Substitutions in a nanobody modelled against a bacterial universal stress protein

The target, a bacterial universal stress protein: MLKKEIKHILAPVDESSRSHRVVERAIEMAETFQAKLILLHVRQKVPDILGEPYYQKVLNQYMEKAEMITAPLKKLIEESGVAHEVLILEGDPAEAIIDAAGDEKCDLIVMGTRGLTNFQGMALGSVSHKVIHVMDLMILLVP

The starting nanobody, numbered sequentially like the target: DVQLQASGGGSVQAGGSLRLSCVASQNLSRNYDLGWYRQVPGSQRERVALILSGYPQYAGSVEGRFTISRDNAKNSIYLQMNNLKPEDSAVYYCRALGLGRYWGQGTQVTVSS

The predicted pose of the binder on its target:
Amino acid sequence: MLKKEIKHILAPVDESSRSHRVVERAIEMAETFQAKLILLHVRQKVPDILGEPYYQKVLNQYMEKAEMITAPLKKLIEESGVAHEVLILEGDPAEAIIDAAGDEKCDLIVMGTRGLTNFQGMALGSVSHKVIHVMDLMILLVP
Amino acid sequence: DVQLQASGGGSVQAGGSLRLSCVASQNLSRNYDLGWYRQVPGSQRERVALILSGYPQYAGSVEGRFTISRDNAKNSIYLQMNNLKPEDSAVYYCRALGLGRYWGQGTQVTVSS
Repeated sequence: MLKKEIKHILAPVDESSRSHRVVERAIEMAETFQAKLILLHVRQKVPDILGEPYYQKVLNQYMEKAEMITAPLKKLIEESGVAHEVLILEGDPAEAIIDAAGDEKCDLIVMGTRGLTNFQGMALGSVSHKVIHVMDLMILLVP
Repeated sequence: DVQLQASGGGSVQAGGSLRLSCVASQNLSRNYDLGWYRQVPGSQRERVALILSGYPQYAGSVEGRFTISRDNAKNSIYLQMNNLKPEDSAVYYCRALGLGRYWGQGTQVTVSS
């Protein structure tokens, strides 16, 4: 009953303070199941209306921000010794999480209950809510 | 909908090179994120490379050997595969992310020792 074969774990993170805790729980799960951990960050797309050179400037800024968000979390995973990869996608976070979980054949998603954009009085943020309604796999929510 | 057709596969000896091509049925804009995947018969499909707004990302098993690139004028993406190994033998597929799942026909790569 408890022995579901969990081989791939997806841990979506953003710049919120909760991301460190999300990664800690994902590491614990990856250690428990000897699974590979995929650290996912979804950045904003650069508006297509921008012309060069402004498009490239904004894109560089978004990529630098993604690195600032993921680098310390990647270091935490590296220190644990868990097999892992970092994946950076762009677009709508919920859609990207759903797509990545399918493409990477994930068995478990470990994610926060809320992100930077919270709805007051709600138990779940909009991203978590959408992922739960669409995905047919195990999800571990980290408060 | 964007349809993608992969080509350029073939048989090579280990250490050799191949260049795969993927042509889209309509203009690729900067908004389409593109990738190469591969599948060995009897195994699950795996990610090989992505190119997101011109930024490439690679699976660890191919980093340093494979290069993904994009040519918007030709509505195409490419996968340059160098120093090929027998474990690279697979059917290779290309895919556009973010507009649904479009799997064209794959192209067979066979690497003999």

All structures and outcomes described here were predicted by computation, and none was measured.

Substituting Arg101 to Ser in the nanobody's CDR3 made predicted binding far weaker. The arginine had formed a salt bridge with target Asp103, and with serine the model could not place the nanobody reliably. A short, neutral side chain probably suited this acidic helix poorly.

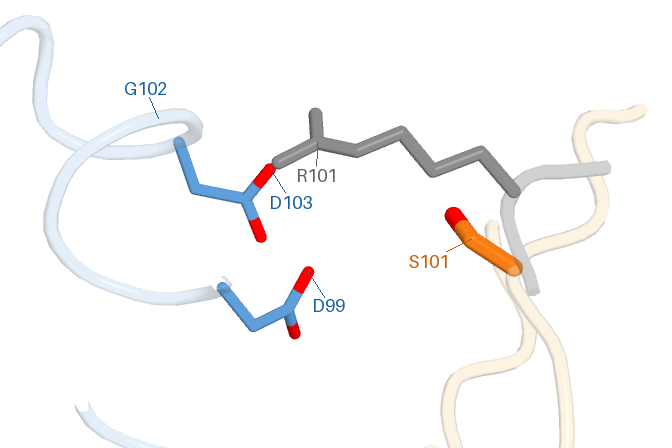
Arg101 to Ser, overlaid on the earlier pose near target Asp99 and Asp103, with the old side chain gray, the new one orange and target residues blue. In every panel, a dashed line is a polar contact in that particular model; the text follows the consensus of the predictions, so the two can differ.

A variant combining Asn31 to Ser and Asp33 to Leu in CDR1 was much less likely to bind, by the model. Asn31 had hydrogen-bonded to target Lys45 and Asp48, while Asp33 had paired with Lys45, though close to the like charge of Glu90. No dependable complex emerged, and either substitution could have been responsible.

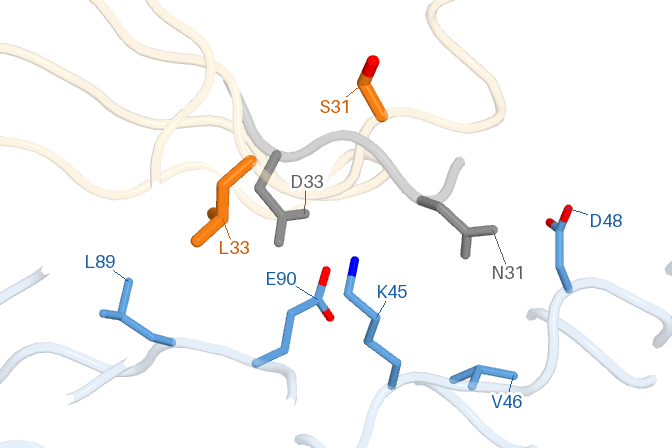
Asn31 to Ser and Asp33 to Leu, overlaid on the earlier pose near target Lys45, Asp48 and Glu90.

Arg101 to Lys left predicted binding essentially unchanged, and arginine was retained. Lysine kept neither the salt bridge to target Asp103 nor any other persistent contact. Set beside the serine result, this suggested that positive charge near the acidic helix mattered more than one particular ion pair.

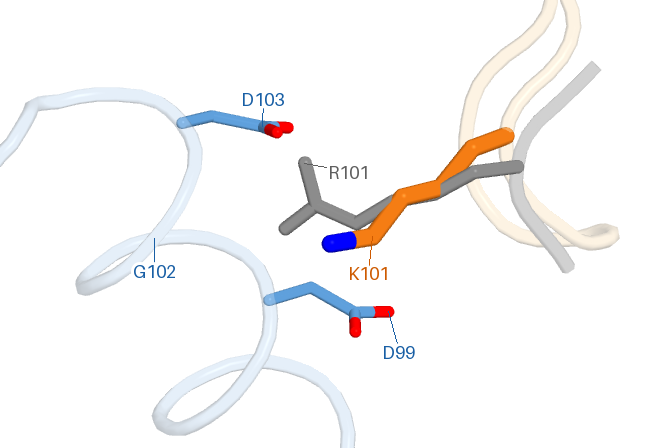
Arg101 to Lys, with target Asp99, Gly102 and Asp103.

In CDR2, Tyr55 to His was predicted to impair binding severely. The tyrosine had rested against target Leu59 and Met63 and hydrogen-bonded to Asn60, whereas the variant's position was uncertain. The more polar imidazole ring may have been a poor partner for those two hydrophobic side chains.

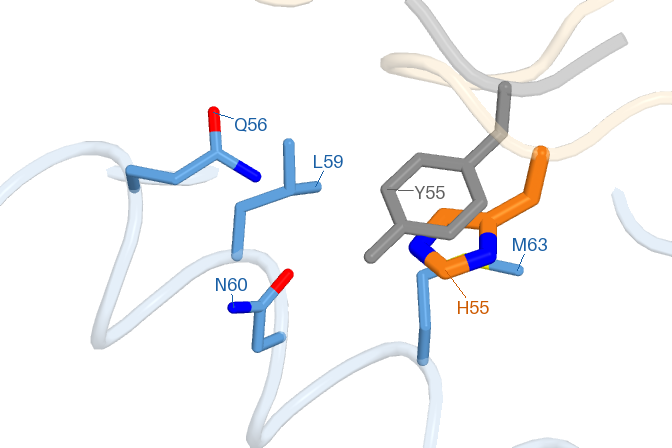
Tyr55 to His, with target Leu59, Asn60 and Met63.

Predicted binding also fell sharply when Ser53 to Tyr was paired with Tyr55 to Asn. Nanobody Ser53 had touched target Leu59 and hydrogen-bonded to Glu90, and the model found no convincing arrangement for the variant. Crowding at position 53 and lost hydrophobic contact at 55 were both plausible causes.

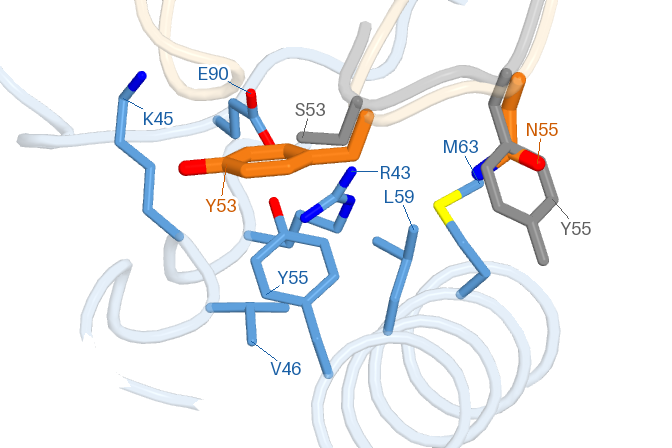
Ser53 to Tyr and Tyr55 to Asn, overlaid on the earlier pose near target Leu59, Met63 and Glu90.

Arg95 to Ser together with Arg101 to Asn made the nanobody far less likely to bind, by the model. Both CDR3 arginines had formed salt bridges with target Asp103, and without them no reliable pose remained. This fitted a need for positive charge there, without showing what each arginine contributed.

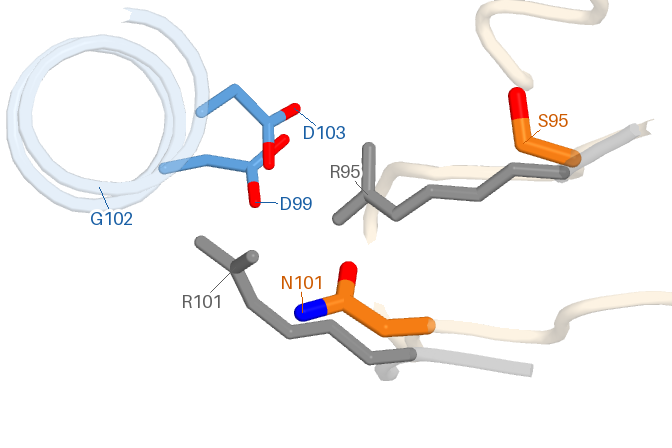
Arg95 to Ser and Arg101 to Asn, overlaid on the earlier pose near target Asp99 and Asp103.

The combination of Asp33 to Glu, Leu52 to Asn and Leu97 to Phe gave much weaker predicted binding. Asp33 had paired with target Lys45, Leu52 had lain against Leu89, and Leu97 had only grazed Leu89 and Asp103. The variant could not be placed with confidence. A polar amide facing Leu89 may have been costly, but the three effects were inseparable.

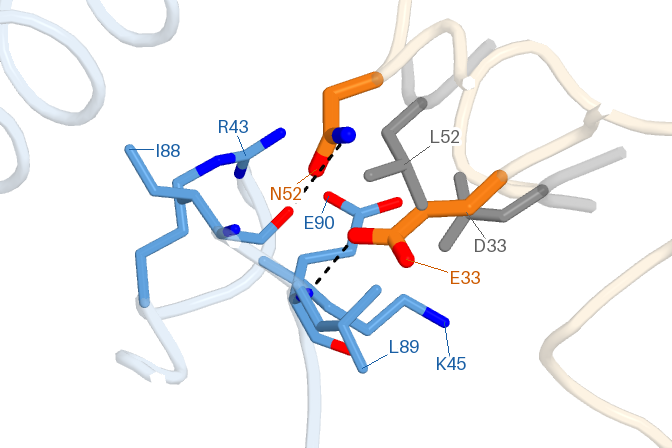
Asp33 to Glu and Leu52 to Asn, with target Lys45, Leu89 and Glu90.

Arg30 to Pro in CDR1 made little difference to predicted binding and was not adopted. The arginine had formed salt bridges with target Asp48 and Glu52, hydrogen-bonded to the backbone of Asp48 and Leu50, and leaned on the target's Tyr55. Proline held none of these contacts, although nanobody Asn31 gained a hydrogen bond to that tyrosine. The arginine's network thus appeared dispensable.

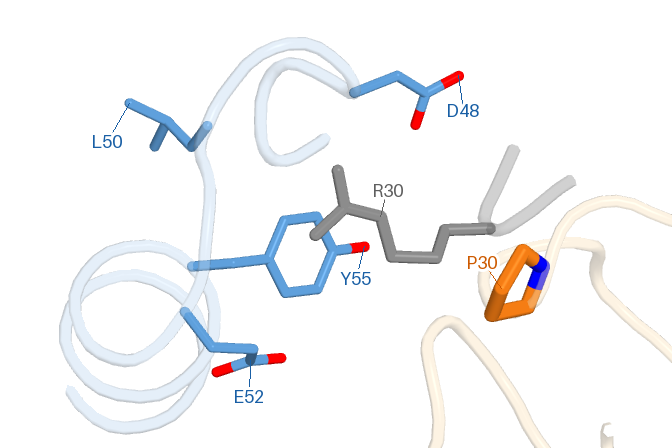
Arg30 to Pro, with target Asp48, Leu50, Glu52 and Tyr55.

Introducing Arg30 to Trp with Ser53 to Lys was predicted to impair binding greatly, leaving no trustworthy pose. Because proline had been tolerated at position 30, the loss of the arginine's contacts seemed an insufficient explanation. The bulk of tryptophan, or a long lysine where serine had fitted between target Leu59 and Glu90, may have been to blame.

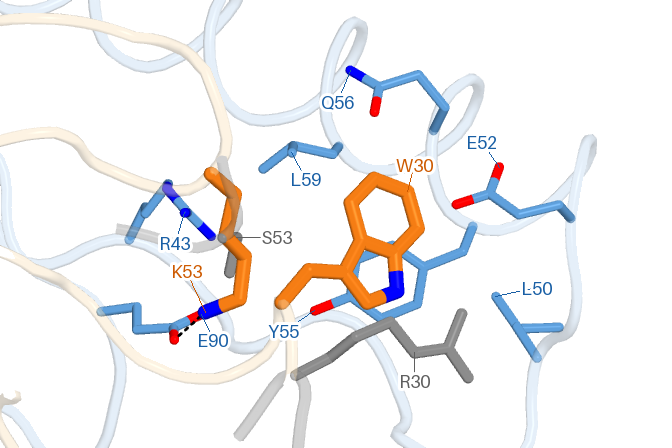
Arg30 to Trp and Ser53 to Lys, with target Glu52, Tyr55, Leu59 and Glu90.

With Asp33 to Gln and Leu97 to Arg, predicted binding was stronger, and this variant became the working design. Gln33 gave up the salt bridge to target Lys45 but removed a negative charge beside Glu90, and it hydrogen-bonded to the backbone of Ile88. Where leucine had made scant contact, Arg97 packed against target Ala96 and Asp99, formed a salt bridge with Asp99 and bonded to the Glu90 backbone. Elsewhere, nanobody Tyr37 gained a hydrogen bond to target Glu104, while Ser53 lost its bond to Glu90. Both substitutions plausibly suited an acidic surface, and neither could be credited alone.

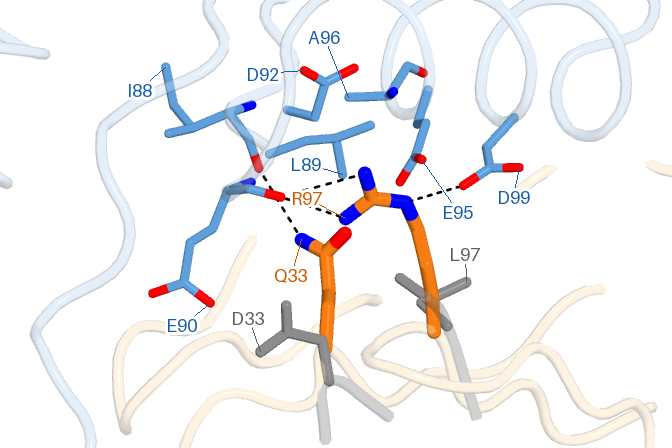
Asp33 to Gln and Leu97 to Arg, with target Ile88, Glu90, Ala96 and Asp99.

A variant carrying Leu52 to Ile, Tyr55 to Ser and Arg95 to Ser was far less likely to bind than the new working design, by the model. Leu52 had packed against target Arg43, Leu89 and Glu90, Tyr55 against Leu59 and Met63, and Arg95 had paired with Asp103. No credible complex resulted. The two serines, which removed hydrophobic surface and a charge, were likelier causes than the conservative isoleucine.

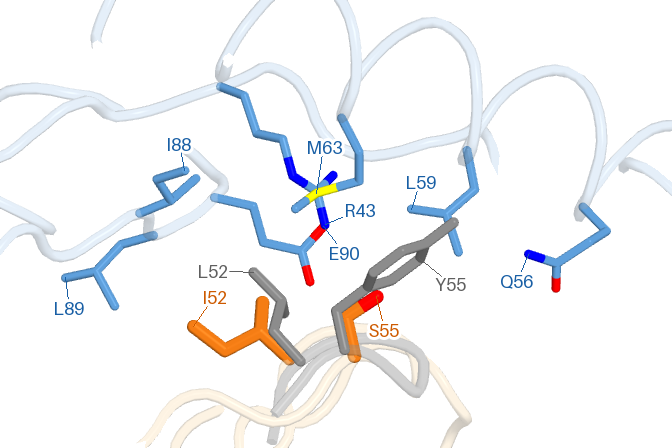
Leu52 to Ile and Tyr55 to Ser, with target Arg43, Leu59, Met63 and Leu89.

Tyr55 to Arg with Arg101 to Gly weakened predicted binding markedly. In the working design, Arg101 formed salt bridges with target Glu95 and Asp99. The variant, whose placement was unresolved, removed that charge and put another at the position facing hydrophobic Leu59 and Met63, and either change may have hurt.

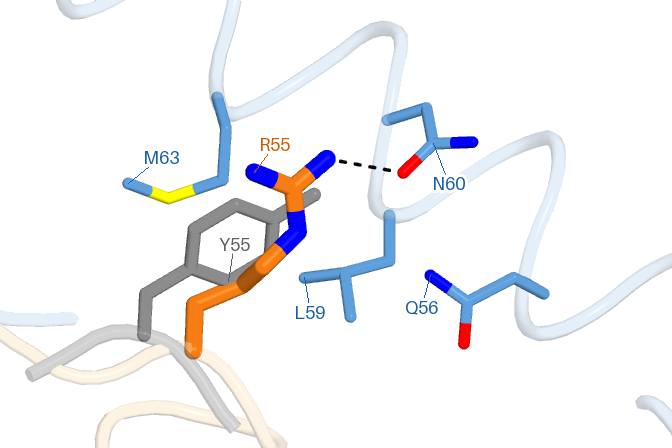
Tyr55 to Arg, with target Leu59, Asn60 and Met63.

Arg30 to Lys and Arg97 to Trp were together predicted to impair binding substantially. Lys30 still touched the target's Tyr55 and exchanged hydrogen bonds to the target backbone for a salt bridge with Glu52. Trp97 lay against target Leu89, Ala96 and Asp99 and hydrogen-bonded to Asp99, but lacked the arginine's salt bridge and its bond to the Glu90 backbone. The lost charge at 97 may have mattered, although the contacts did not readily explain so large a decline.

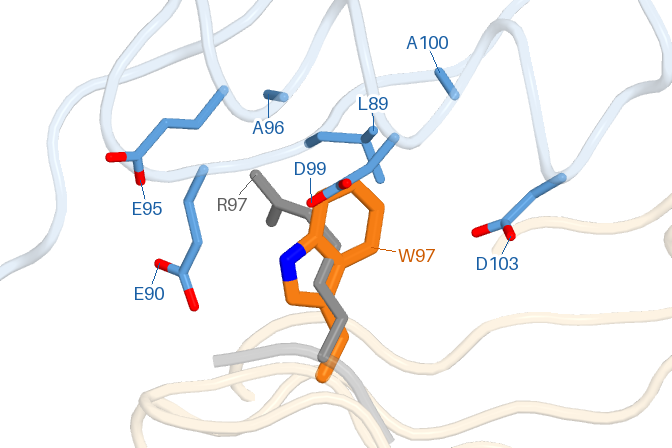
Arg97 to Trp, with target Leu89, Ala96 and Asp99.

Substituting Tyr55 to Val made the nanobody more likely to bind, by the model, and was carried into the working design. Valine stayed against target Met63 but gave up the tyrosine's contacts with Leu59 and Asn60. Meanwhile, nanobody Gln33 moved its hydrogen bond from the backbone of target Ile88 to that of Glu90, and framework Arg45 reached the backbone of target Gly102. Given the poor showing of histidine, and of asparagine, serine and arginine in combinations, the site seemed to favor nonpolar surface without needing a ring.

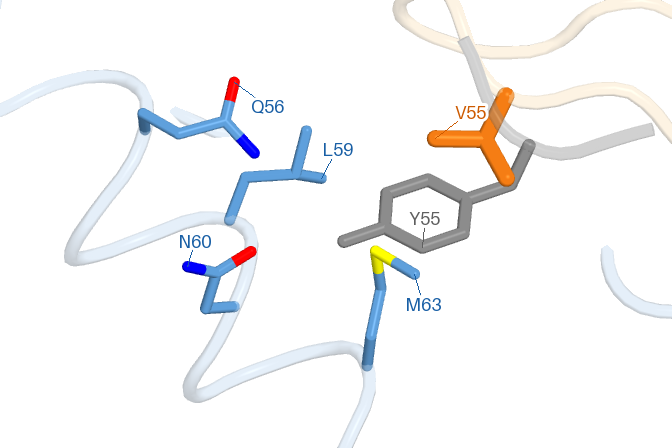
Tyr55 to Val, with target Leu59, Asn60 and Met63.

Leu52 to Ile, Tyr58 to Ser and Arg97 to Lys were jointly predicted to improve binding, and all three entered the working design. Ile52 kept the packing against target Leu89 and Glu90, lost that against Ile88, and hydrogen-bonded through its backbone to Arg43. Ser58 made no lasting contact where tyrosine had merely brushed target Glu85. Lys97 preserved the salt bridge to target Asp99 while losing the contacts with Ala96 and Glu90. Nanobody Val55 now also reached target Leu59, although Tyr37 lost its contacts with Asp103 and Glu104. The loops may have seated better, but no single substitution could be given the credit.

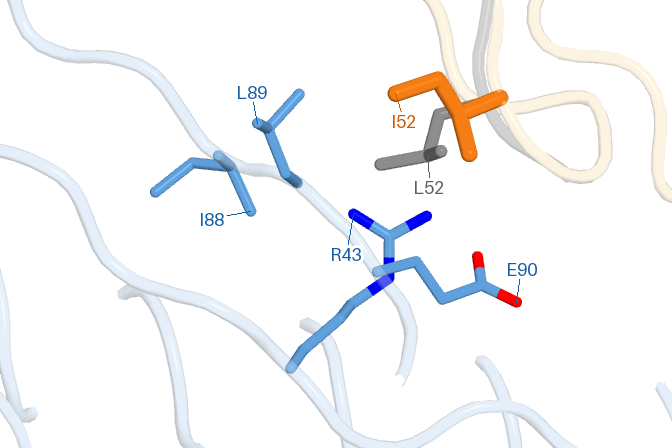
Leu52 to Ile, with target Arg43, Ile88, Leu89 and Glu90.

Predicted binding was far weaker with Arg30 to Gln and Gln57 to Met, and the model settled on no reliable pose. Arg30 had by then only packed against the target's Tyr55, while Gln57 in CDR2 had hydrogen-bonded to the backbone of target Ile88. Methionine's side chain cannot replace that bond, which made it the likelier cause, though it was not tested alone.

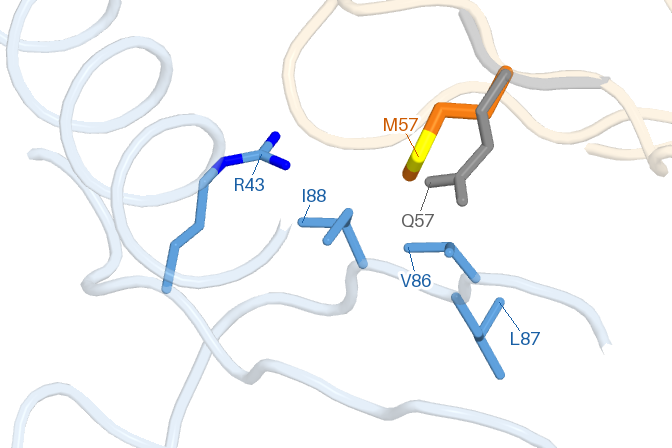
Gln57 to Met, overlaid on the earlier pose near target Val86, Leu87 and Ile88.

The best design overall carried Asp33 to Gln, Leu52 to Ile, Tyr55 to Val, Tyr58 to Ser and Leu97 to Lys. Its interface was modelled with confidence, and it was predicted to bind far more strongly than the starting nanobody.

Its sequence was: DVQLQASGGGSVQAGGSLRLSCVASQNLSRNYQLGWYRQVPGSQRERVALIISGVPQSAGSVEGRFTISRDNAKNSIYLQMNNLKPEDSAVYYCRAKGLGRYWGQGTQVTVSS

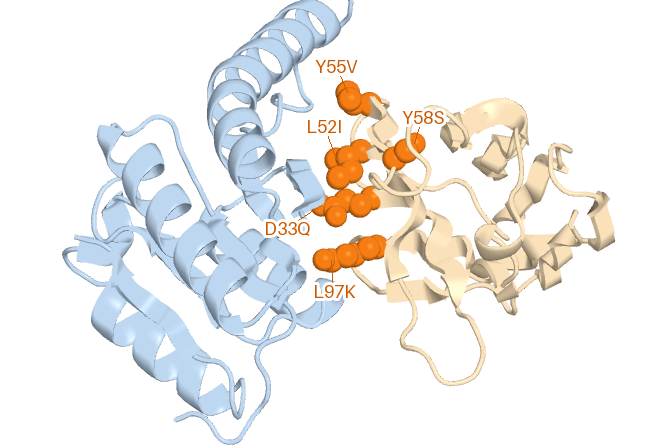
The final complex, with the target pale blue, the nanobody pale orange and the side chains that differ from the start as orange spheres.

Taken together, the predictions favored positive charge at nanobody positions 95, 97 and 101, facing target Asp99 and Asp103, with framework Arg47 pairing with Glu104. They favored aliphatic side chains at 52, against target Leu89, and at 55, against Leu59 and Met63. The better designs also kept a small serine at 53 near target Glu90, a neutral glutamine at 33, Asn31 beside target Lys45 and Asp48, and Gln57 bonded to the Ile88 backbone, whereas the contacts of Arg30 appeared expendable. The predictions argued against removing positive charge from CDR3, placing a strongly polar or charged residue at 55 and, on the weaker evidence of combined substitutions, enlarging position 53 or giving up the hydrogen bond at 57.